A histidine flanked by leucines and a tyrosine sits midway along a helix of HtdA, a protein from Enterobacterales. This largely nonpolar surface is the target for a 69-residue minibinder.

Target sequence: MLSRNSLIHGLRRNELIEVLNASDYPIVHKDNSFTPEELKWARPVLFDIDELHISIAPLSSVKYDWDMAPVDTILIEVIVPALDTDLVEEEDSLLRDSGVGYILYEPAGASIRRTVTFVGGVTPDNMLYQLHLMLLSALHLLHEDVGDDS

Starting binder sequence: SRLILVLLKFSLEVLKSGETKFAKMAARFFLKDDEDMDADDLDFSNEEDVQIFADFLEEKIAEEEEELQ

Modelled complex:
Amino acid sequence: MLSRNSLIHGLRRNELIEVLNASDYPIVHKDNSFTPEELKWARPVLFDIDELHISIAPLSSVKYDWDMAPVDTILIEVIVPALDTDLVEEEDSLLRDSGVGYILYEPAGASIRRTVTFVGGVTPDNMLYQLHLMLLSALHLLHEDVGDDS
Amino acid sequence: SRLILVLLKFSLEVLKSGETKFAKMAARFFLKDDEDMDADDLDFSNEEDVQIFADFLEEKIAEEEEELQ
């Protein structure tokens, strides 16, 4: 049972989904389309918040059953349909300098990425906190793009 | 939007907990278009500056809640 003050040393896929569902975020889950064969691999938890596409997966291995075995490290990815390369590079520099994350380009847009480790113990709120920072960066990129028109 | 409201409320919670790094990132986002305050001028170890930004966030929360009615 995960309380706000409990320490997470590892998460199974369904436990991560439970943490996300307990948050106030307006999450629209997309991972219920996995085939039984796809579920035998460490498939990501996929969801949308408005126009943002979020993927959370184990950092290292795709060849084990994440529902049955907890992982101690995840990669969080927020995809932003950002069009301004200079703005993305400025935000990437900020994220890297602060140690919060980094940005890579993907076919679907800019991918804001952050590794979260549970080694040593992490509260559920701390994990959601890392996602909060990435969402702030994502919205900064979207709103700067919109604001340039005026 | 609902996302903006959630982010505003969580940022206020973070600010009250004393997390300076996360508070500064929230200030960068929420103050980017504000003419009276600059995130770089706020010192989140200073209780007066913390209260100034907290008051700003509470105002924005009320505005966002009204817009979502």
């Amino acid at each position: 049972m995960l309380s706000r003050n409990s320490l997470i040393h590892g998460l199974r896929r369904n436990e991560l989904i439970e943490v996300l569902n307990a948050s106030d975020y307006p999450i629209v889950h997309k991972d219920n389309s996995f085939t039984p064969e796809e579920l035998k691999w460490a498939r990501p938890v996929l969801f949308d918040i408005d126009e943002l596409h979020i993927s959370i997966a184990p950092l290292s291995s795709v060849k084990y059953d994440w529902d049955m075995a907890p992982v101690d490290t995840i990669l969080i990815e927020v995809i932003v349909p950002a069009l301004d390369t200079d703005l993305v590079e400025e935000e990437d520099s900020l994220l890297r300098d602060s140690g919060v994350g980094y940005i890579l380009y993907e076919p679907a847009g800019a991918s804001i990425r952050r590794t979260v480790t549970f080694v040593g113990g992490v509260t559920p709120d701390n994990m959601l906190y890392q996602l909060h920072l990435m969402l702030l960066s994502a919205l900064h990129l979207l709103h700067e793009d919109v604001g340039d028109d005026s | 939007s609902r996302l903006i409201l959630v982010l505003l409320k969580f940022s206020l919670e973070v600010l009250k907990s004393g997390e300076t790094k996360f508070a500064k990132m929230a200030a960068r986002f929420f103050l980017k278009d504000d003419e009276d305050m600059d995130a770089d001028d706020l010192d989140f170890s200073n209780e007066e500056d913390v209260q100034i930004f907290a008051d700003f966030l509470e105002e924005k929360i009320a505005e966002e809640e009204e817009e979502l009615q």

Every structure and change in binding described here is computed, and none is measured. The binder's first helix lies against that histidine, H132, and its second reaches the target's L94, V100 and L136. Each step edits the template, meaning the best binder so far.

Step 1 is F29→M, and given this edit, the model expects essentially unaltered binding. In the second helix, phenylalanine rests against the target's L136, L139 and H140. Methionine keeps these partners and adds H143, while the binder's L7 loses the target's Y25. A flexible nonpolar chain apparently substitutes for the ring, and the template stands.

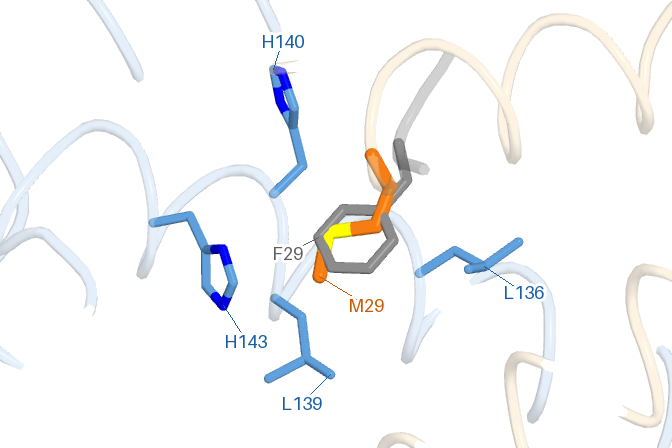
F29→M is shown with the old side chain gray, the new one orange, and target residues L136, L139, H140 and H143 blue. Dashes in these pictures mark polar contacts in a single prediction; the text goes by what most predictions agree on, which may be fewer bonds.

In step 2, F10→W seems inconsequential for predicted binding. This first-helix ring lies against the target's Y129 and H132, and tryptophan extends the contact to D125. There appears to be room for a larger ring but little reward, so F10 stays.

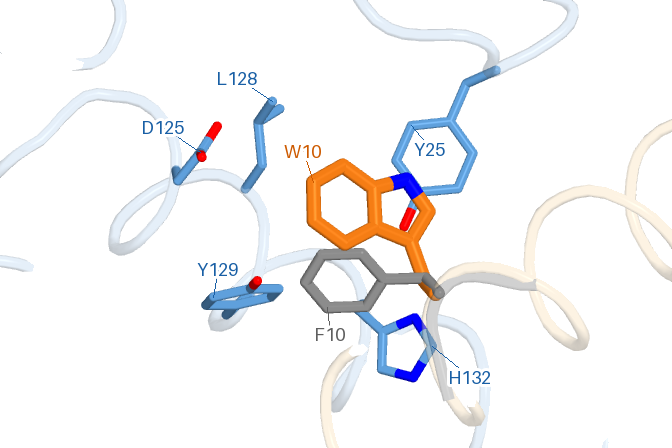
F10→W is shown with target residues D125, L128, Y129 and H132.

Binding after L7→R, step 3, is predicted to be far weaker. The first-helix leucine nestles among the target's Y25, H132, L135, L136 and L139, whereas the variant cannot be placed reliably. Burying a long, charged side chain among these mostly nonpolar groups is probably costly.

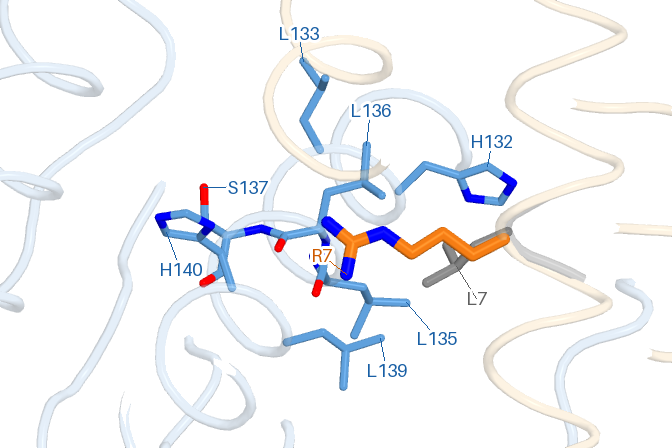
L7→R is laid onto the template's pose beside target residues H132, L135, L136 and L139.

The expected effect of V6→F, step 4, is that binding gets much weaker. Valine, also in the first helix, meets the target's D24 and Y25. No dependable arrangement emerges with phenylalanine, so crowding by the ring is only a plausible explanation.

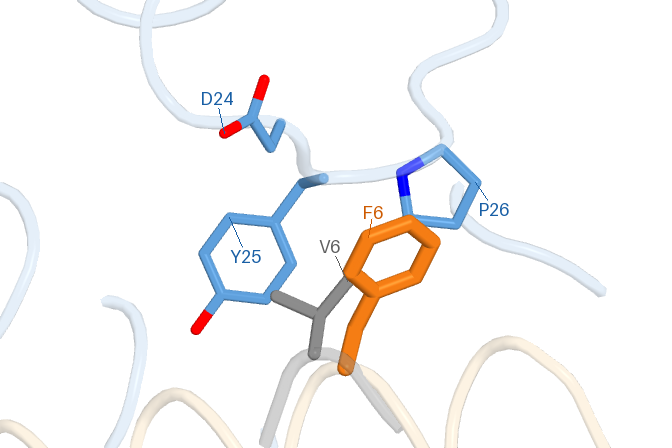
V6→F is shown with target residues D24, Y25 and P26.

Given L3→I + F22→L + R28→Y in step 5, the model expects diminished binding. In the template, first-helix L3 touches the target's Y25, I49 and L139, loop residue F22 covers the target's Y129 and L133, and second-helix R28 forms a salt bridge with the target's E91. The variant's placement is uncertain, and no single edit can be blamed.

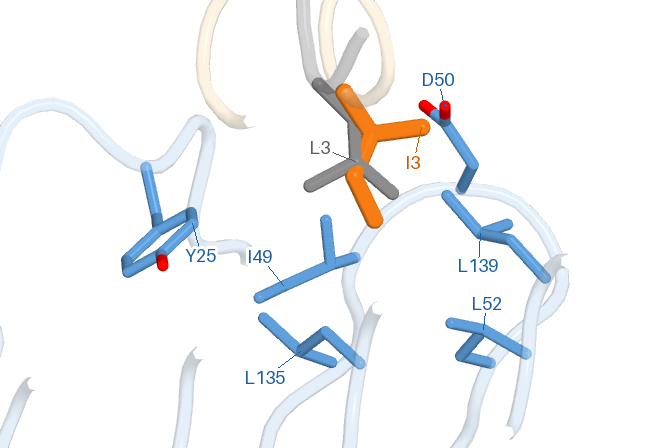
L3→I is shown with target residues Y25, I49, L135 and L139.

In step 6, I4→V appears to matter little for predicted binding. This first-helix isoleucine only grazes the target's L139, and the shorter valine makes no lasting contact. There is presumably little to lose, and the template is unchanged.

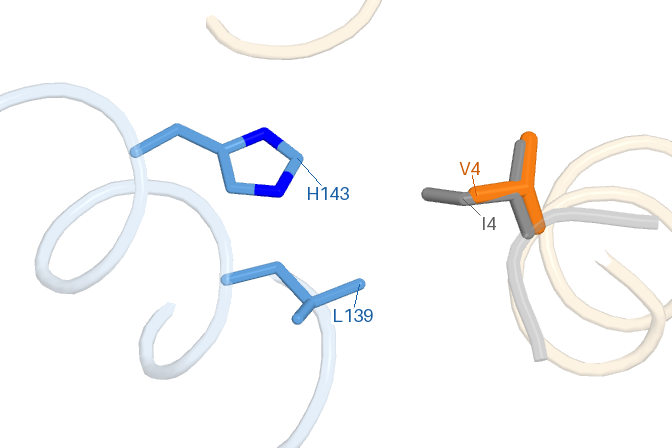
I4→V is shown with target residues L139 and H143.

Binding after L3→D + R28→L + K32→E, step 7, is computed to be far weaker. The edits put a carboxylate at a nonpolar contact, remove the charge paired with the target's E91, and reverse a second-helix charge beside the target's H143. Any of these could hurt, and there is no trustworthy structure to inspect.

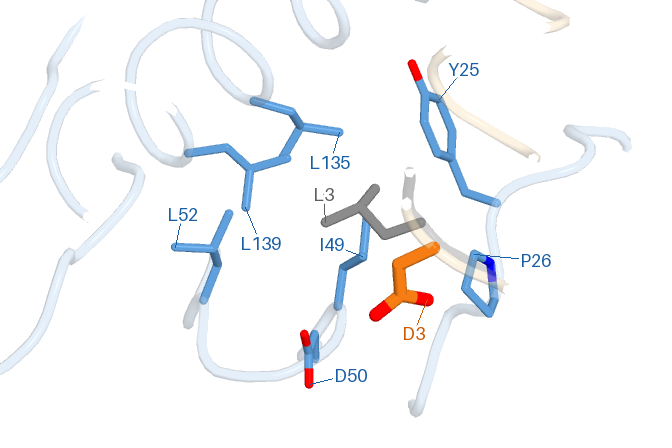
L3→D is shown with target residues Y25, I49, D50 and L139.

The predicted effect of A26→G + R28→K + K32→G, step 8, is that binding gets neither stronger nor weaker. Glycine 26, like alanine, just brushes the target's L136. Lysine loses the salt bridge to the target's E91 and barely reaches L94, glycine 32 gives up the target's H143, and the binder shifts. These second-helix contacts seem dispensable, but the edits are not kept.

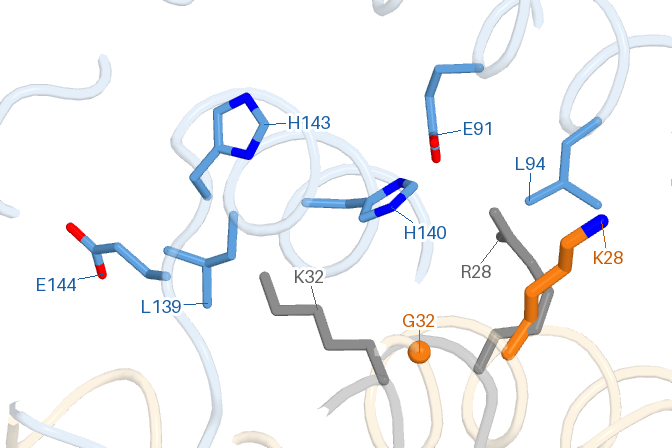
R28→K + K32→G is shown with target residues E91, L94, H140 and H143.

Given L7→Q in step 9, the model expects about the same binding. Glutamine still lies against the target's L136 and L139, and hydrogen bonds to its Y25 and the backbone of its H132. Meanwhile, the binder's I4 settles against L139 and its F30 leaves L136. Unlike arginine, glutamine is neutral and near leucine in size, and its hydrogen bonds may repay the cost of burial. Leucine stays.

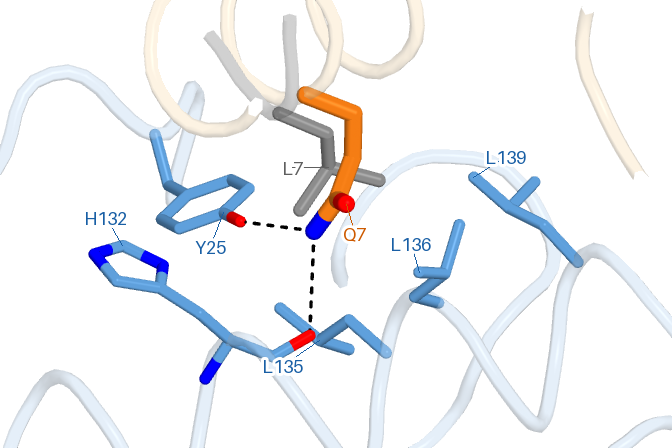
L7→Q is shown with target residues Y25, H132, L136 and L139.

In step 10, E13→Q seems neutral for modelled binding. The first-helix glutamate pairs with the target's R4 but also lies near its negatively charged D125, while glutamine holds no stable contact. Losing an attraction and a repulsion together may cancel out. The starting design remains the template.

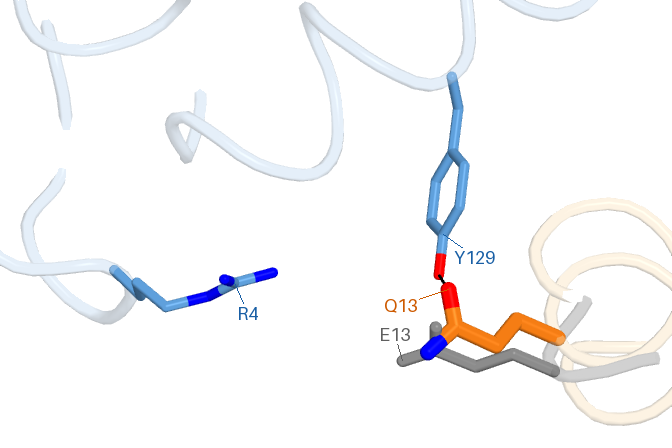
E13→Q is shown with target residues R4 and Y129.

Binding after F29→H, step 11, is predicted to be stronger. Of the target's L136, L139 and H140, histidine retains only L139, and the binder's L7 loses the target's Y25. A smaller, more polar ring may suit this spot, but the contacts do not explain the gain. H29 enters the template.

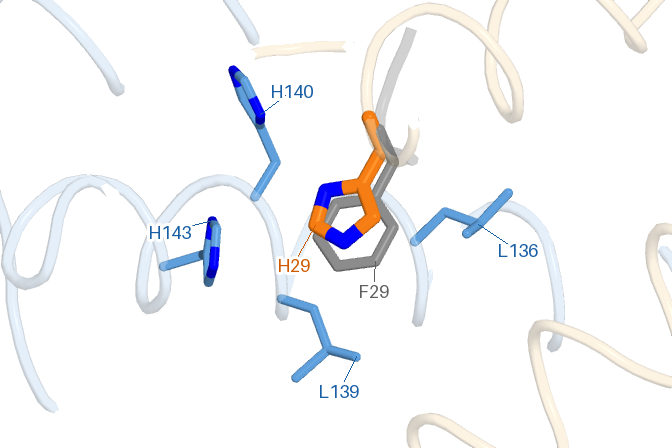
F29→H is shown with target residues L136, L139, H140 and H143.

The expected effect of L7→F, step 12, is that binding gets far weaker. Leucine fits among the target's H132, L135, L136 and L139, but the phenylalanine variant finds no convincing position. With glutamine tolerated and arginine disfavored, size and shape seem to matter more here than hydrophobicity alone.

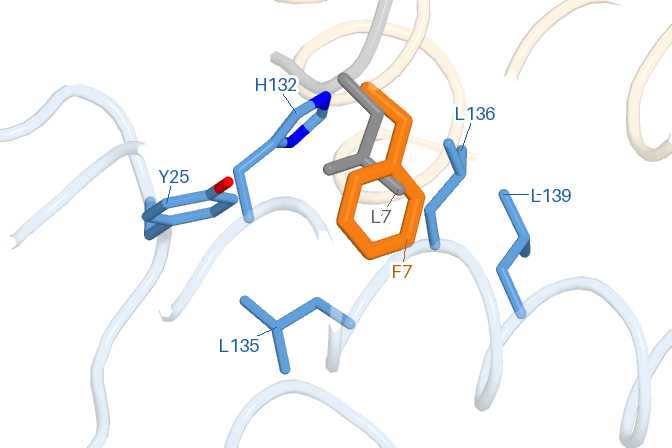
L7→F is shown with target residues Y25, H132, L135, L136 and L139.

Given A26→V in step 13, the model expects improved binding. Alanine scarcely reaches the target's L136, whereas valine sits against it, probably filling a gap with its extra methyl groups. The binder's H29 leaves the target's L139 to hydrogen bond with E91, while the binder's R28 loses its salt bridge to E91 and its hydrogen bond to the target's H140. This rearrangement may also contribute. V26 is carried forward.

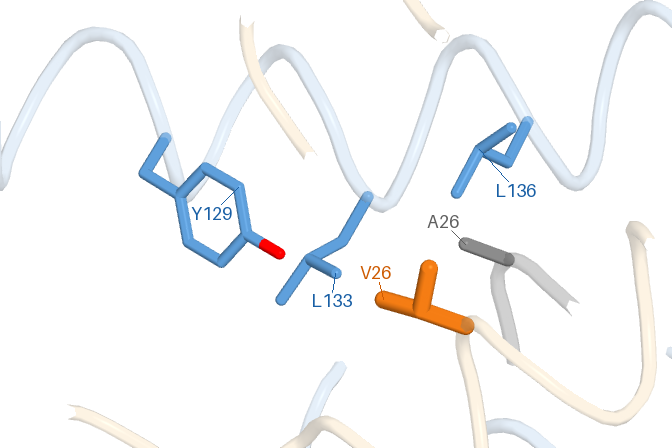
A26→V is shown with target residues Y129, L133 and L136.

In step 14, L7→F, placed in this updated template, seems strongly unfavorable to predicted binding. The ring keeps leucine's partners and adds the target's Y25. Elsewhere, the binder's M25 gains the target's L133, and the binder's R2 loses the target's P26. The contacts alone do not explain so large a loss, though the ring may strain the fit.

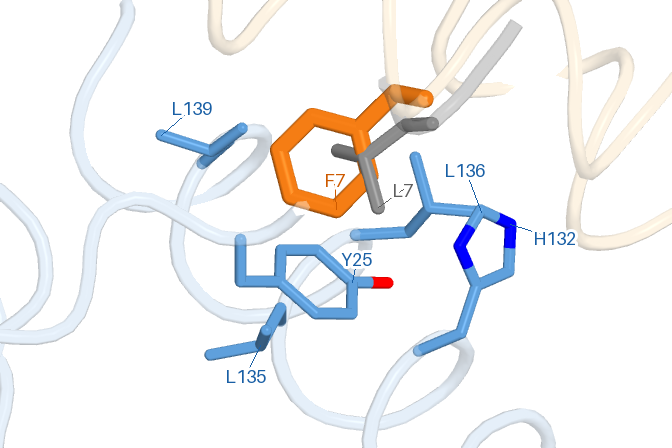
L7→F is shown among target residues Y25, H132, L135, L136 and L139.

Binding after V14→E + F22→H + K32→R, step 15, is computed to be much weaker. In the first helix, glutamate keeps valine's contact with the target's Y129 and adds a hydrogen bond to it. Histidine retains the target's L133 but trades V100 for S98. Arginine keeps lysine's contact with the target's H140, bonds to its backbone and reaches H143, while the binder's H29 packs less closely on E91. The new hydrogen bonds may not repay stripping water from polar groups, although no edit is tested alone.

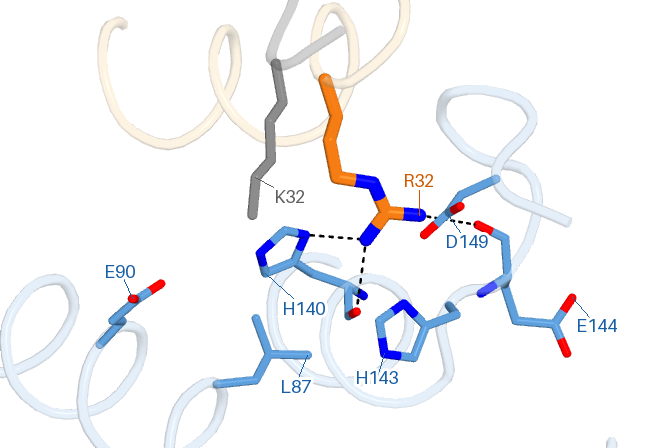
K32→R is shown with target residues H140, H143 and E144.

The predicted effect of F22→Y + M25→F + R28→K, step 16, is that binding gets far stronger. Tyrosine preserves the loop's contacts with the target's V100 and L133. In the second helix, methionine touches the target's L94 and V100, and phenylalanine adds L95, S98 and L133. Lysine rests on L94, which arginine only skims, and the binder's F10 gains the target's D125. Fuller coverage of a nonpolar patch is a plausible cause, but the credit belongs to the edits jointly, and all three join the template.

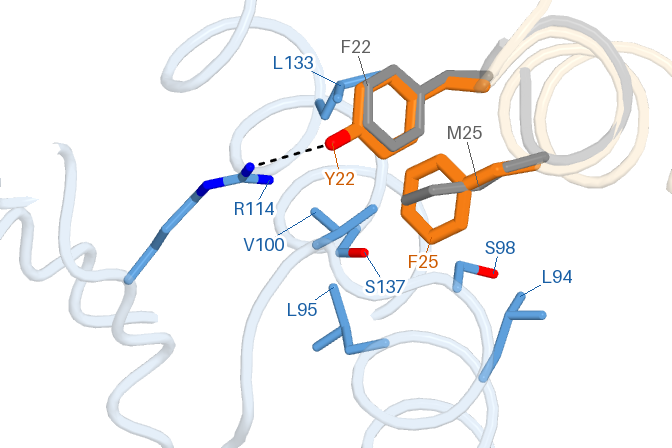
F22→Y + M25→F is shown with target residues L94, L95, S98, V100 and L133.

Given F10→Y + Y22→I + K32→Q in step 17, the model expects greatly diminished binding. Tyrosine 10 keeps the target's Y129 and H132 but exchanges D125 and L128 for Y25. Isoleucine holds the target's L133 and loses V100, and glutamine hydrogen bonds to the target's H140, where lysine simply rests. The binder's E13 also loses its salt bridge to the target's R4. Disturbed aromatic packing may be responsible, but the edits cannot be separated, and none is kept.

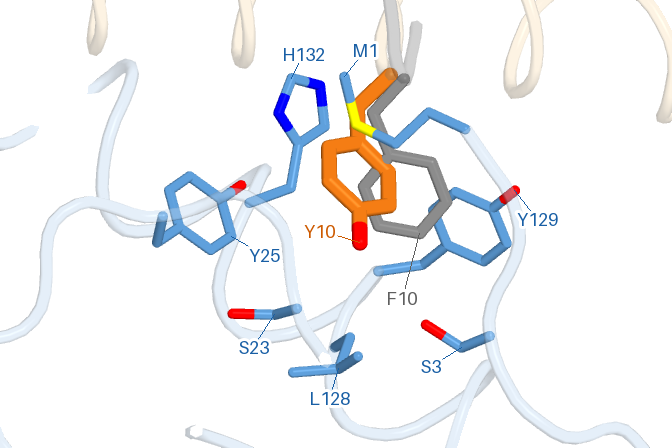
F10→Y is shown with target residues Y25, L128, Y129 and H132.

The best design is therefore the template from step 16, which carries F22→Y + M25→F + A26→V + R28→K + F29→H. It is predicted to bind far better than the starting design, and its interface is modelled with confidence.

Final binder sequence: SRLILVLLKFSLEVLKSGETKYAKFVAKHFLKDDEDMDADDLDFSNEEDVQIFADFLEEKIAEEEEELQ

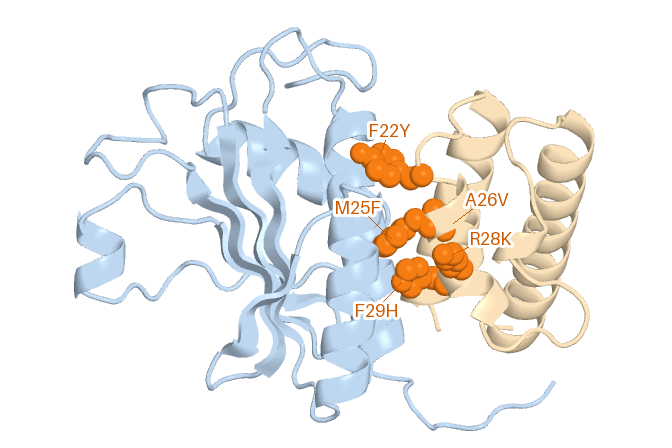
The final complex is shown with the target pale blue, the binder pale orange, and side chains that differ from the start as orange spheres.

Against HtdA, the predictions favor a closely fitted, mostly nonpolar face. On the binder's first helix, that means leucine at 3 against the target's Y25, I49 and L139, a compact side chain at 6, a neutral one of leucine's size at 7, and phenylalanine or tryptophan at 10 beside the target's Y129 and H132. In the loop and second helix, they favor aromatic rings at 22 and 25 over the target's V100 and L133, valine at 26 against its L136, and histidine at 29 within reach of its E91.

The salt bridges from binder positions 13 and 28 appear optional. The predictions argue against phenylalanine at 6 or 7 and arginine at 7. Less certainly, because the evidence comes from combined edits, they also discourage acidic residues at 3 or 14 and smaller side chains at 22.